# Side-chain replacements in a minibinder against a Serratia marcescens Ead/Ea22-like protein

The starting design was a helical minibinder of 92 residues, modelled against an Ead/Ea22-like family protein from Serratia marcescens, or possibly one domain of it. Its second and third helices, with the loop between them, lay across the target's strands and neighbouring loops.

Target sequence: MDNKLSELSKPVAWRYRYTKPGITDSHGEAWVGDWKFVTDEVNCNPAPNYQKCALYSQEYVSALLAELEESKQYTKERDAENESLALTVGRLRVELEAKG

Starting binder: SKKRKKKIRLLRMLRRRLKILLKKSGVKKNIIDDVQEVIDSGKKGKLDLEGAAEIIIDILKENGVSPAVVAIVKAALKAAIKALDDAADDDQ

Structure prediction before any mutation:
């Protein structure tokens, strides 16, 4: 399981585009060039003002989302247990004070 | 509009001439494609011609294109801007 996720975590492609701060289009938004797609990072243009971004497989993204959902469920279960414990402690405190 | 149609025709001619010049000057295809994209943004009205010219020159310099080639491109862009200005004056 962990070895498969590690194997999937490698980018499968890259995209890059020209960006230049301070240049605005006719709508007042920053002008940026179109994305170009390449298989290998070394084929992204390394010149100044080029932005690059790694791309990952759908299988990797799906695996990450499944792990996130499992982590959310674990957190929900832990929060419920903590709330139950807090109520138990509170009840015991009230009982202890009443004996006093 | 007659002014917008003349601008598009000028930019189409500029697009072709810059491609030929840059290719003959040994500029890599991906850099030429970037220049063409800026001109296309100008044709679509997303950039004014002065903004497009600034971006084109910066792309060439930042990609290490020789100063001699950059100077020729700068002169061509300046001539295109002047031609558009002259056409506007003639319409008055």

Helix 2 faced the target's Trp31, Asp34, Lys36 and Tyr50, the loop touched its Ser26 and Trp31, and helix 3 covered its Tyr18, Lys20 and Ile23. All structures and changes in binding described here were computed, and none was measured. Each variant put replacements into the incumbent, the best binder so far, and was compared with it.

## 1. Glu37Arg, Lys46His, Leu47Gln and Asp58Glu

The binder's Glu37, on helix 2, formed a salt bridge with target Lys36 but also lay against target Asp34, a like charge. In the binder's loop, Lys46 made a backbone hydrogen bond to target Ser26 and Leu47 rested on target Trp31. Its Asp58, on helix 3, paired with target Lys20.

Predicted affinity fell sharply, and the starting design stayed. The variant could not be placed reliably. Arginine near the target's Lys36, or a polar glutamine on its tryptophan, may have been unfavourable, but the effects could not be separated.

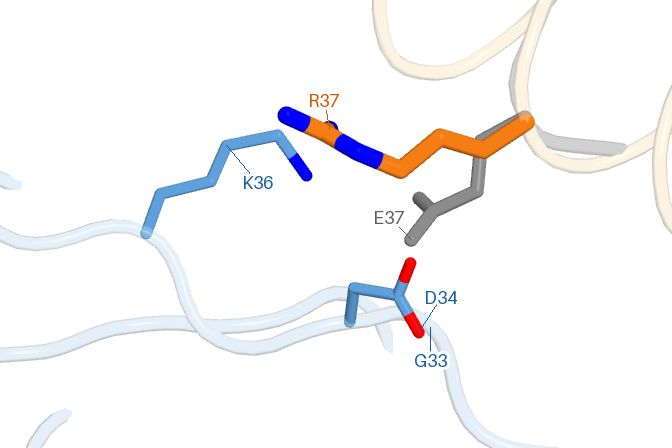
Glu37Arg near target Gly33, Asp34 and Lys36, with the variant laid onto the earlier pose, the old side chain gray, the new one orange and target residues blue. Throughout, dashed lines are the polar contacts of just the one model drawn; only those that persist from model to model count as bonds in the text.

## 2. Glu37Tyr and Ile55Trp

Aromatic rings replaced the binder's Glu37, between target Asp34 and Lys36, and its Ile55, which packed from helix 3 against target Tyr18, Ile23 and Trp31.

The modelled interaction got weaker, and the pair was dropped. No dependable pose emerged. Tryptophan may have been too large for the space isoleucine filled, though the tyrosine could also have been responsible.

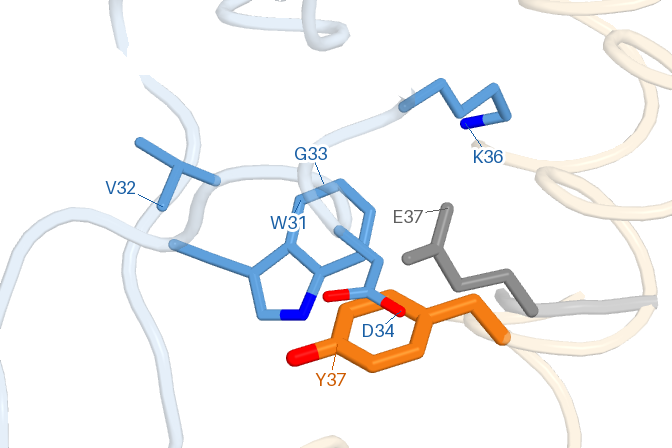
Glu37Tyr beside target Trp31, Gly33, Asp34 and Lys36.

## 3. Glu37Asn

Here the binder's Glu37 alone was changed, giving up the charge that attracted target Lys36 and opposed target Asp34.

This was predicted to boost binding, and the variant became the incumbent. Asn37 kept the hydrogen bond to the backbone of target Asp34 and added one to its side chain, while binder Asn30 gained a backbone hydrogen bond to target Lys36. An amide can donate a hydrogen bond to a carboxylate that glutamate would repel, which probably outweighed the lost salt bridge.

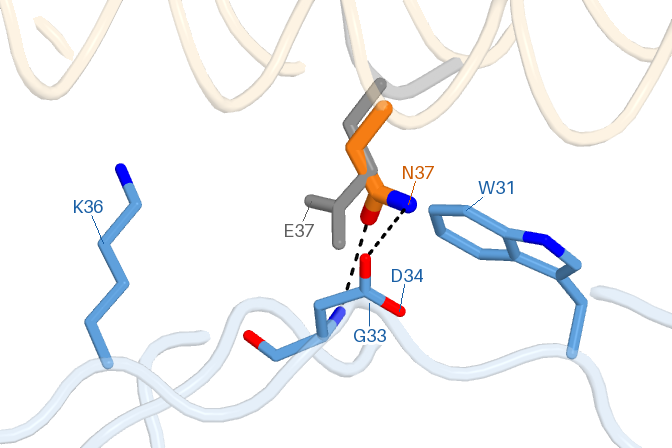
Glu37Asn with target Trp31, Gly33, Asp34 and Lys36.

## 4. Asn30Asp and Asp58Ser

The binder's Asn30, on helix 2, had only its backbone hydrogen bond to target Lys36. Its Asp58 lay against target Lys20 in a salt bridge.

Predicted affinity rose, and both replacements were carried forward. Asp30 added a salt bridge to target Lys36, hydrogen bonds to target Tyr16 and Asn45, and packing against that tyrosine and lysine. Ser58 held target Lys20 by a hydrogen bond, and binder Ile55 now touched that lysine too. A carboxylate seems well suited to the donors around position 30, although either replacement could have contributed.

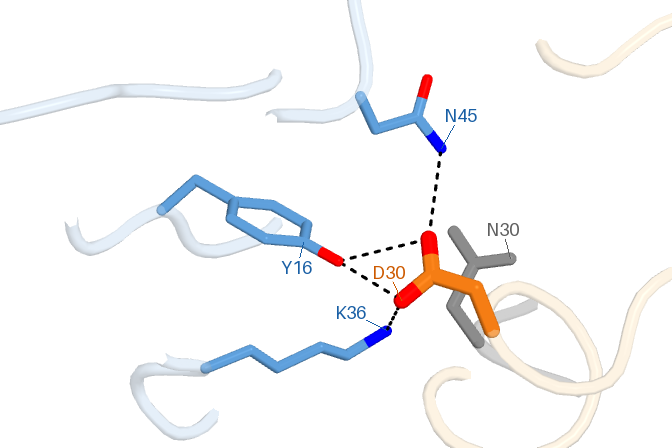
Asn30Asp among target Tyr16, Lys36 and Asn45.

## 5. Asp30Arg, Asp34Glu, Ser41Glu and Ile59Met

The binder's Asp30 and Asp34 both paired with target Lys36, and the latter also hydrogen-bonded to target Tyr50. Further along helix 2, Ser41 hydrogen-bonded to target Trp31, while Ile59 on helix 3 packed against target Tyr18.

The modelled interaction became much weaker, with no trustworthy placement, and the incumbent stood. Reversing the charge beside the target's Lys36 is a plausible cause, but the other replacements also lengthened side chains already in contact.

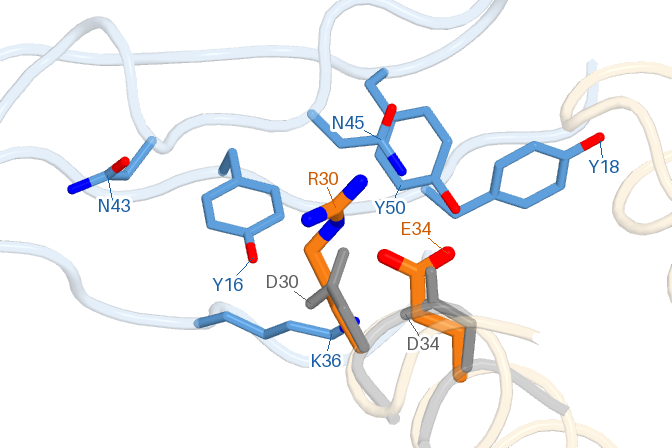
Asp30Arg and Asp34Glu near target Tyr16, Lys36, Asn45 and Tyr50, with the variant laid onto the earlier pose.

## 6. Ser41Asp and Lys46Glu

Acids replaced the binder's Ser41, hydrogen-bonded to target Trp31, and its Lys46, whose backbone met that of target Ser26.

Together they were predicted to diminish binding greatly and were not kept. The binder's position became uncertain. Added negative charge near a target surface bearing Asp25 and Asp34 might have mattered, but no contacts were available to support that.

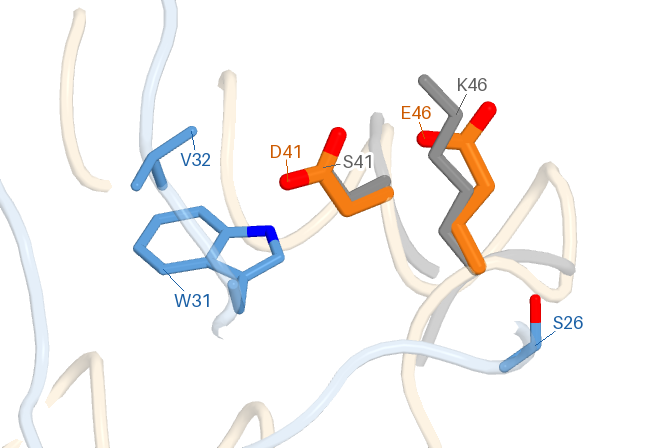
Ser41Asp and Lys46Glu near target Ser26, Trp31 and Val32, with the variant laid onto the earlier pose.

## 7. Asp30Tyr

Tyrosine replaced the binder aspartate that engaged target Tyr16, Lys36 and Asn45.

Predicted affinity fell, so Asp30 stayed. Tyr30 retained only the backbone hydrogen bond to target Lys36, and small packing gains elsewhere evidently did not compensate. This single replacement suggested that the site favours a compact carboxylate over a large neutral ring.

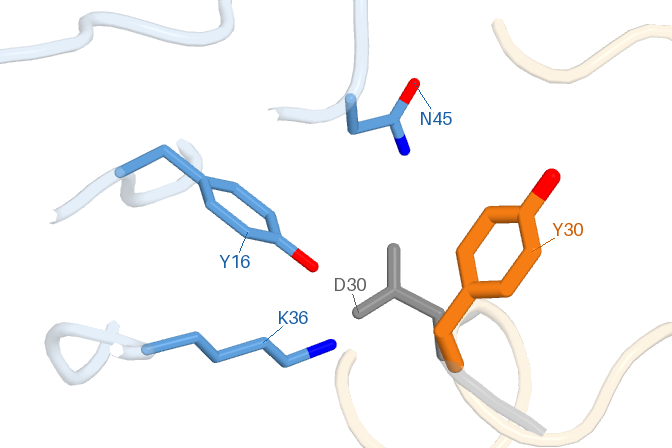
Asp30Tyr with target Tyr16, Lys36 and Asn45.

## 8. Lys61Glu

This reversed the charge of a binder residue on helix 3 that had no lasting contact with the target.

The modelled interaction was essentially unchanged, and Lys61 was retained. Glutamate found no partner either, presumably being too far away for its charge to matter.

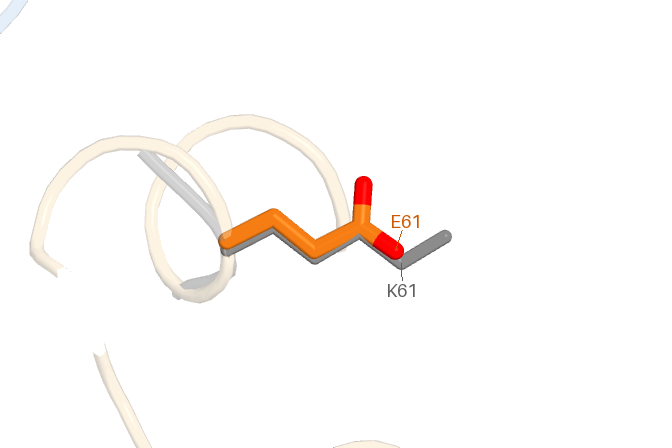
Lys61Glu, with no target residue close enough to draw.

## 9. Lys46Glu

The binder's Lys46, which met target Ser26 backbone to backbone, was now replaced by itself.

Predicted affinity held about level, and the incumbent remained. Glu46 made the same hydrogen bond, as might be expected of a main-chain contact. This replacement alone therefore did not account for variant 6, which pointed to Ser41Asp in that setting or to the combination.

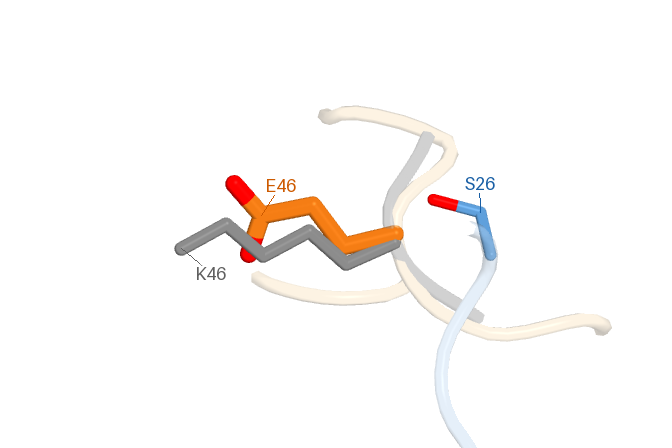
Lys46Glu beside target Ser26.

## 10. Glu62Asp

On helix 3, the binder's Glu62 hydrogen-bonded to target Tyr18 and Asn49, packed on that tyrosine and target Pro48, and formed a salt bridge with target Lys20.

Shortening it was predicted to leave binding much the same, and it was not adopted here. Asp62 kept everything except the salt bridge. Binder Ser58 gained a backbone hydrogen bond to target Tyr18, while binder Asp30 lost its bond to target Asn45. The salt bridge appeared dispensable.

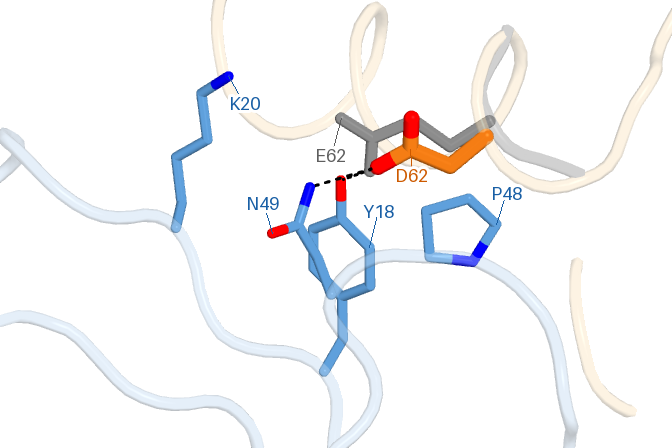
Glu62Asp among target Tyr18, Lys20, Pro48 and Asn49.

## 11. Asn37Asp, Val38Ile, Lys46Leu and Glu62Ala

The binder's Asn37 hydrogen-bonded to target Asp34, its Val38 packed on target Trp31, and its Lys46 backbone met target Ser26. Its Glu62 engaged target Tyr18, Lys20, Pro48 and Asn49.

Predicted affinity dropped steeply, and the set was discarded. No convincing complex was obtained. Asp37 would put an acid back beside the target's Asp34, and Ala62 could make no side-chain hydrogen bonds, so either might have contributed.

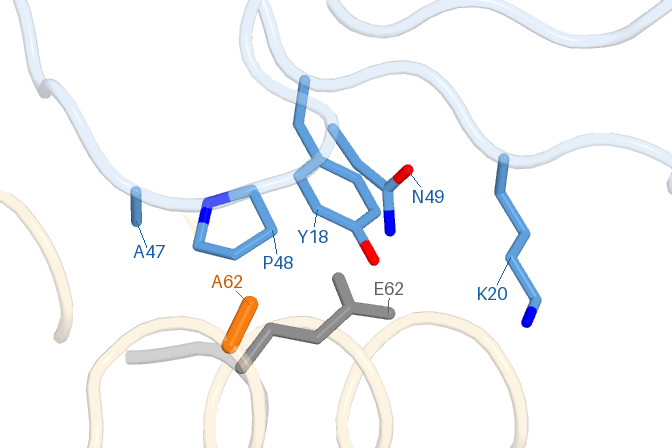
Glu62Ala near target Tyr18, Lys20, Pro48 and Asn49.

## 12. Ser41Asp, Gly51Asn, Ile59Val and Glu62Asp

The binder's Ser41 hydrogen-bonded to target Trp31, and its Gly51, on helix 3, only grazed target Ile23. Its Ile59 and Glu62 both lay on target Tyr18, with the glutamate also reaching target Lys20, Pro48 and Asn49.

The modelled interaction got stronger, making this the new incumbent. Asp41 kept the bond to target Trp31, Asn51 packed on target Ile23, and Asp62 again gave up only the salt bridge. Target Tyr18 gained hydrogen bonds involving the backbones of binder Ser58 and Val59 and the serine's side chain. Binder Lys46 also came to rest on target Asp25.

Shorter side chains may have let helix 3 settle closer around the tyrosine, though no single replacement could be credited. Asp41 had also appeared in variant 6, so its effect seemed to depend on its surroundings.

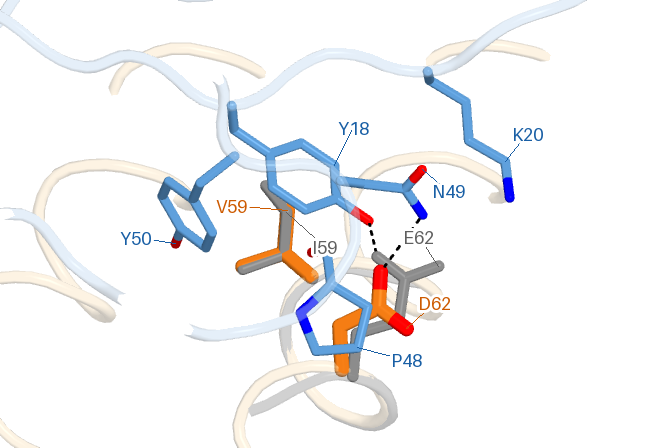
Glu62Asp and Ile59Val with target Tyr18, Lys20, Pro48, Asn49 and Tyr50.

## 13. Lys46Ser, Leu47Ile, Ile55Val and Asp62Glu

In the binder's loop, Lys46 touched target Asp25 and Ser26, and Leu47 lay on target Trp31. On helix 3, Ile55 packed against target Tyr18, Lys20, Ile23 and Trp31, while Asp62 bonded to target Tyr18 and Asn49.

These modest changes were predicted to diminish binding severely, and none was kept. Ile47 and Val55 retained their partners, and Glu62 regained the salt bridge to target Lys20. However, Ser46 no longer touched target Asp25, binder Ser58 and Val59 lost their backbone bonds to target Tyr18, and binder Asn37 lost its bond to the backbone of target Asp34. The fit may have loosened, but the contacts did not fully explain so large a fall.

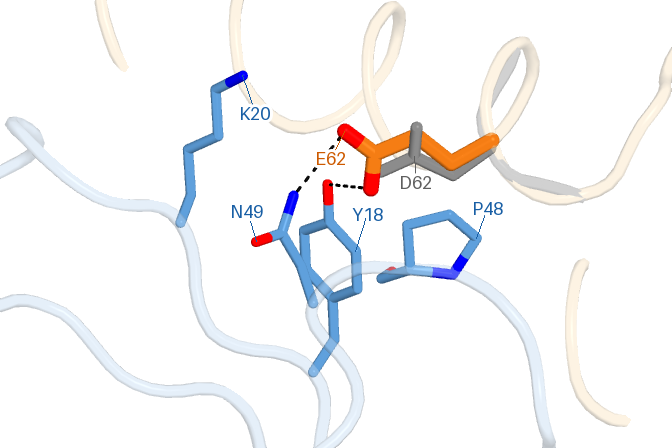
Asp62Glu among target Tyr18, Lys20, Pro48 and Asn49.

## 14. Ala88Lys

The binder's Ala88, on helix 4, had no regular partner on the target.

Predicted affinity barely moved, and alanine stayed. The lysine made no persistent contact either, consistent with this helix lying outside the interface.

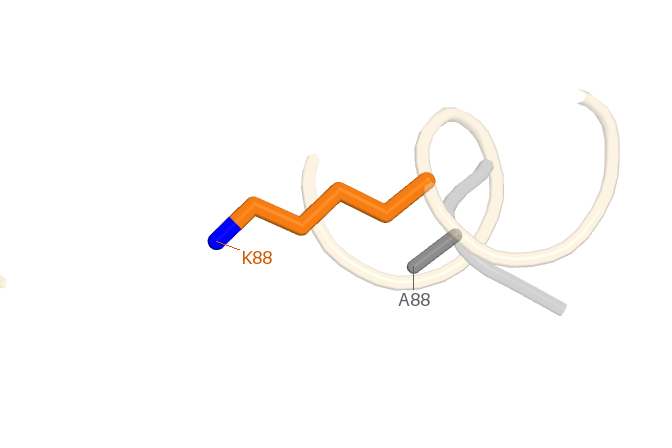
Ala88Lys, with no target residue near enough to show.

## 15. Asn37Asp, Glu54Val, Ser58Ala and Asn63Thr

The binder's Asn37 bonded to target Asp34. On helix 3, Glu54 packed on target Ile23, Ser58 hydrogen-bonded to target Tyr18 and Lys20, and Asn63 did so to target Asn45 and Tyr50.

The modelled interaction weakened greatly, leaving the incumbent in place and the variant's orientation unresolved. As in variant 11, an acid at position 37 was one suspect. Removing the serine hydroxyl and shortening residue 63 could also have broken hydrogen bonds.

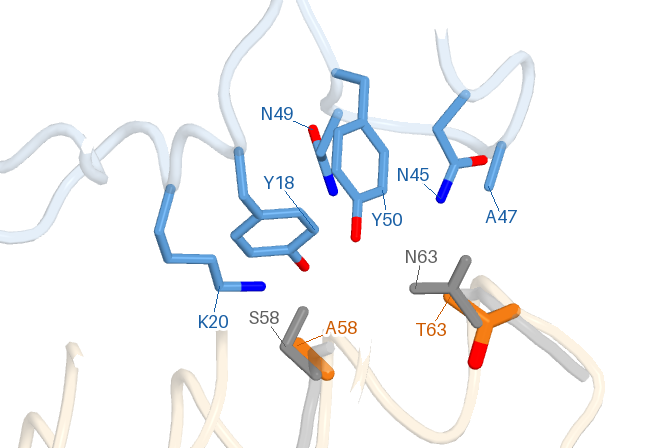
Ser58Ala and Asn63Thr near target Tyr18, Lys20, Asn45 and Tyr50, with the variant laid onto the earlier pose.

## 16. Lys29Gln

The binder's Lys29 neighboured Asp30 on helix 2 but did not consistently touch the target.

Neutralising it made no appreciable difference to predicted affinity, so it was left as lysine. Glutamine likewise stayed clear, suggesting that this side chain played little part in recognition.

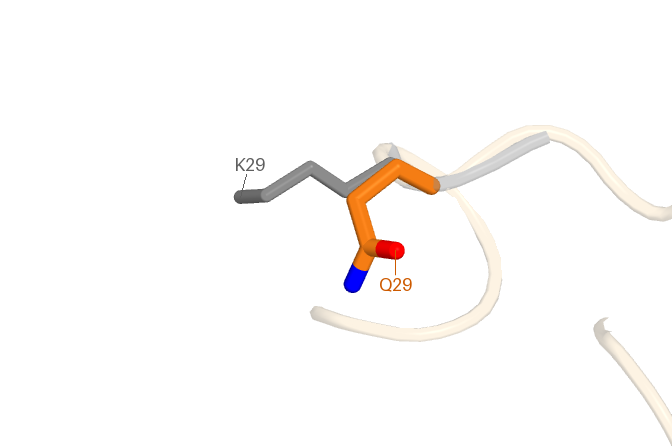
Lys29Gln, with no target residue within drawing range.

## 17. Asn37His, Ile55Met, Asp62Ala and Asn63Tyr

The binder's Asn37 bonded to target Asp34, and its Ile55 sat among target Tyr18, Lys20, Ile23 and Trp31. Its Asp62 hydrogen-bonded to target Tyr18 and Asn49, and its Asn63 to target Asn45 and Tyr50.

Predicted affinity fell a long way, and the incumbent was retained. The modelling settled on no clear arrangement. Losing the carboxylate at 62 or crowding rings into positions 37 and 63 may have disrupted the polar contacts, and the methionine's share was unknown.

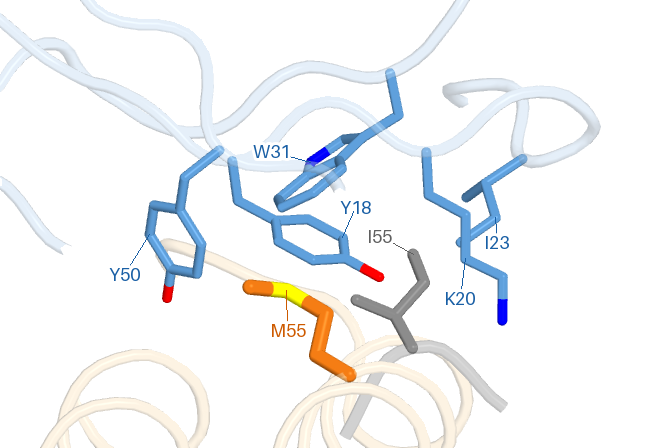
Ile55Met among target Tyr18, Lys20, Ile23, Trp31 and Tyr50.

## What the predictions favour for this target

The best design was variant 12, carrying Asn30Asp, Glu37Asn, Ser41Asp, Gly51Asn, Asp58Ser, Ile59Val and Glu62Asp. Its interface was modelled with confidence, and its predicted affinity was far above that of the start.

Final binder: SKKRKKKIRLLRMLRRRLKILLKKSGVKKDIIDDVQNVIDDGKKGKLDLENAAEIIISVLKDNGVSPAVVAIVKAALKAAIKALDDAADDDQ

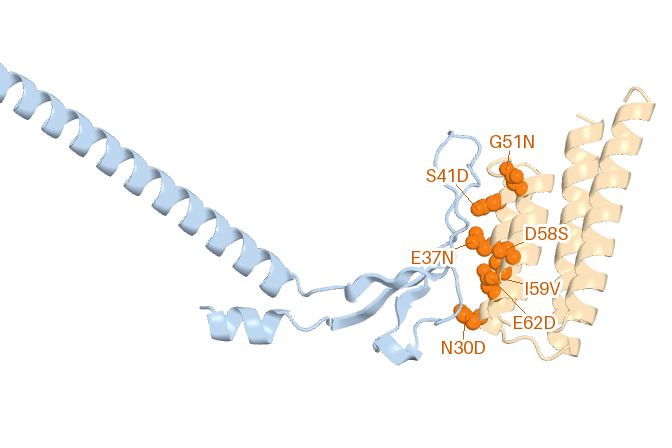
The final complex, with the target pale blue, the binder pale orange and side chains that differ from the start as orange spheres.

On helix 2, the predictions favoured short acids at binder positions 30 and 34, flanking target Lys36 and bonding to target Tyr16, Asn45 and Tyr50. Beside the target's Asp34, they favoured a neutral amide at binder position 37. Single replacements supported the choices at 30 and 37 most directly.

The binder's Val38, Leu47 and Ile55 supplied aliphatic packing on target Trp31, with Asp41 as a hydrogen-bond partner that suited only some settings. Its Asn51, Glu54 and Ile55 covered target Ile23. Around target Tyr18, the best model had compact Ser58, Val59 and Asp62, with Asn63 bonding to target Asn45 and Tyr50. Salt bridges to target Lys20 appeared optional, and binder positions 29, 61 and 88 tolerated the charge changes tried.

The predictions argued against tyrosine at binder position 30 and glutamate at 37. More tentatively, since the evidence came from combined replacements, they discouraged arginine at 30, aspartate or bulky residues at 37, departures from isoleucine at 55, and alanine at 62.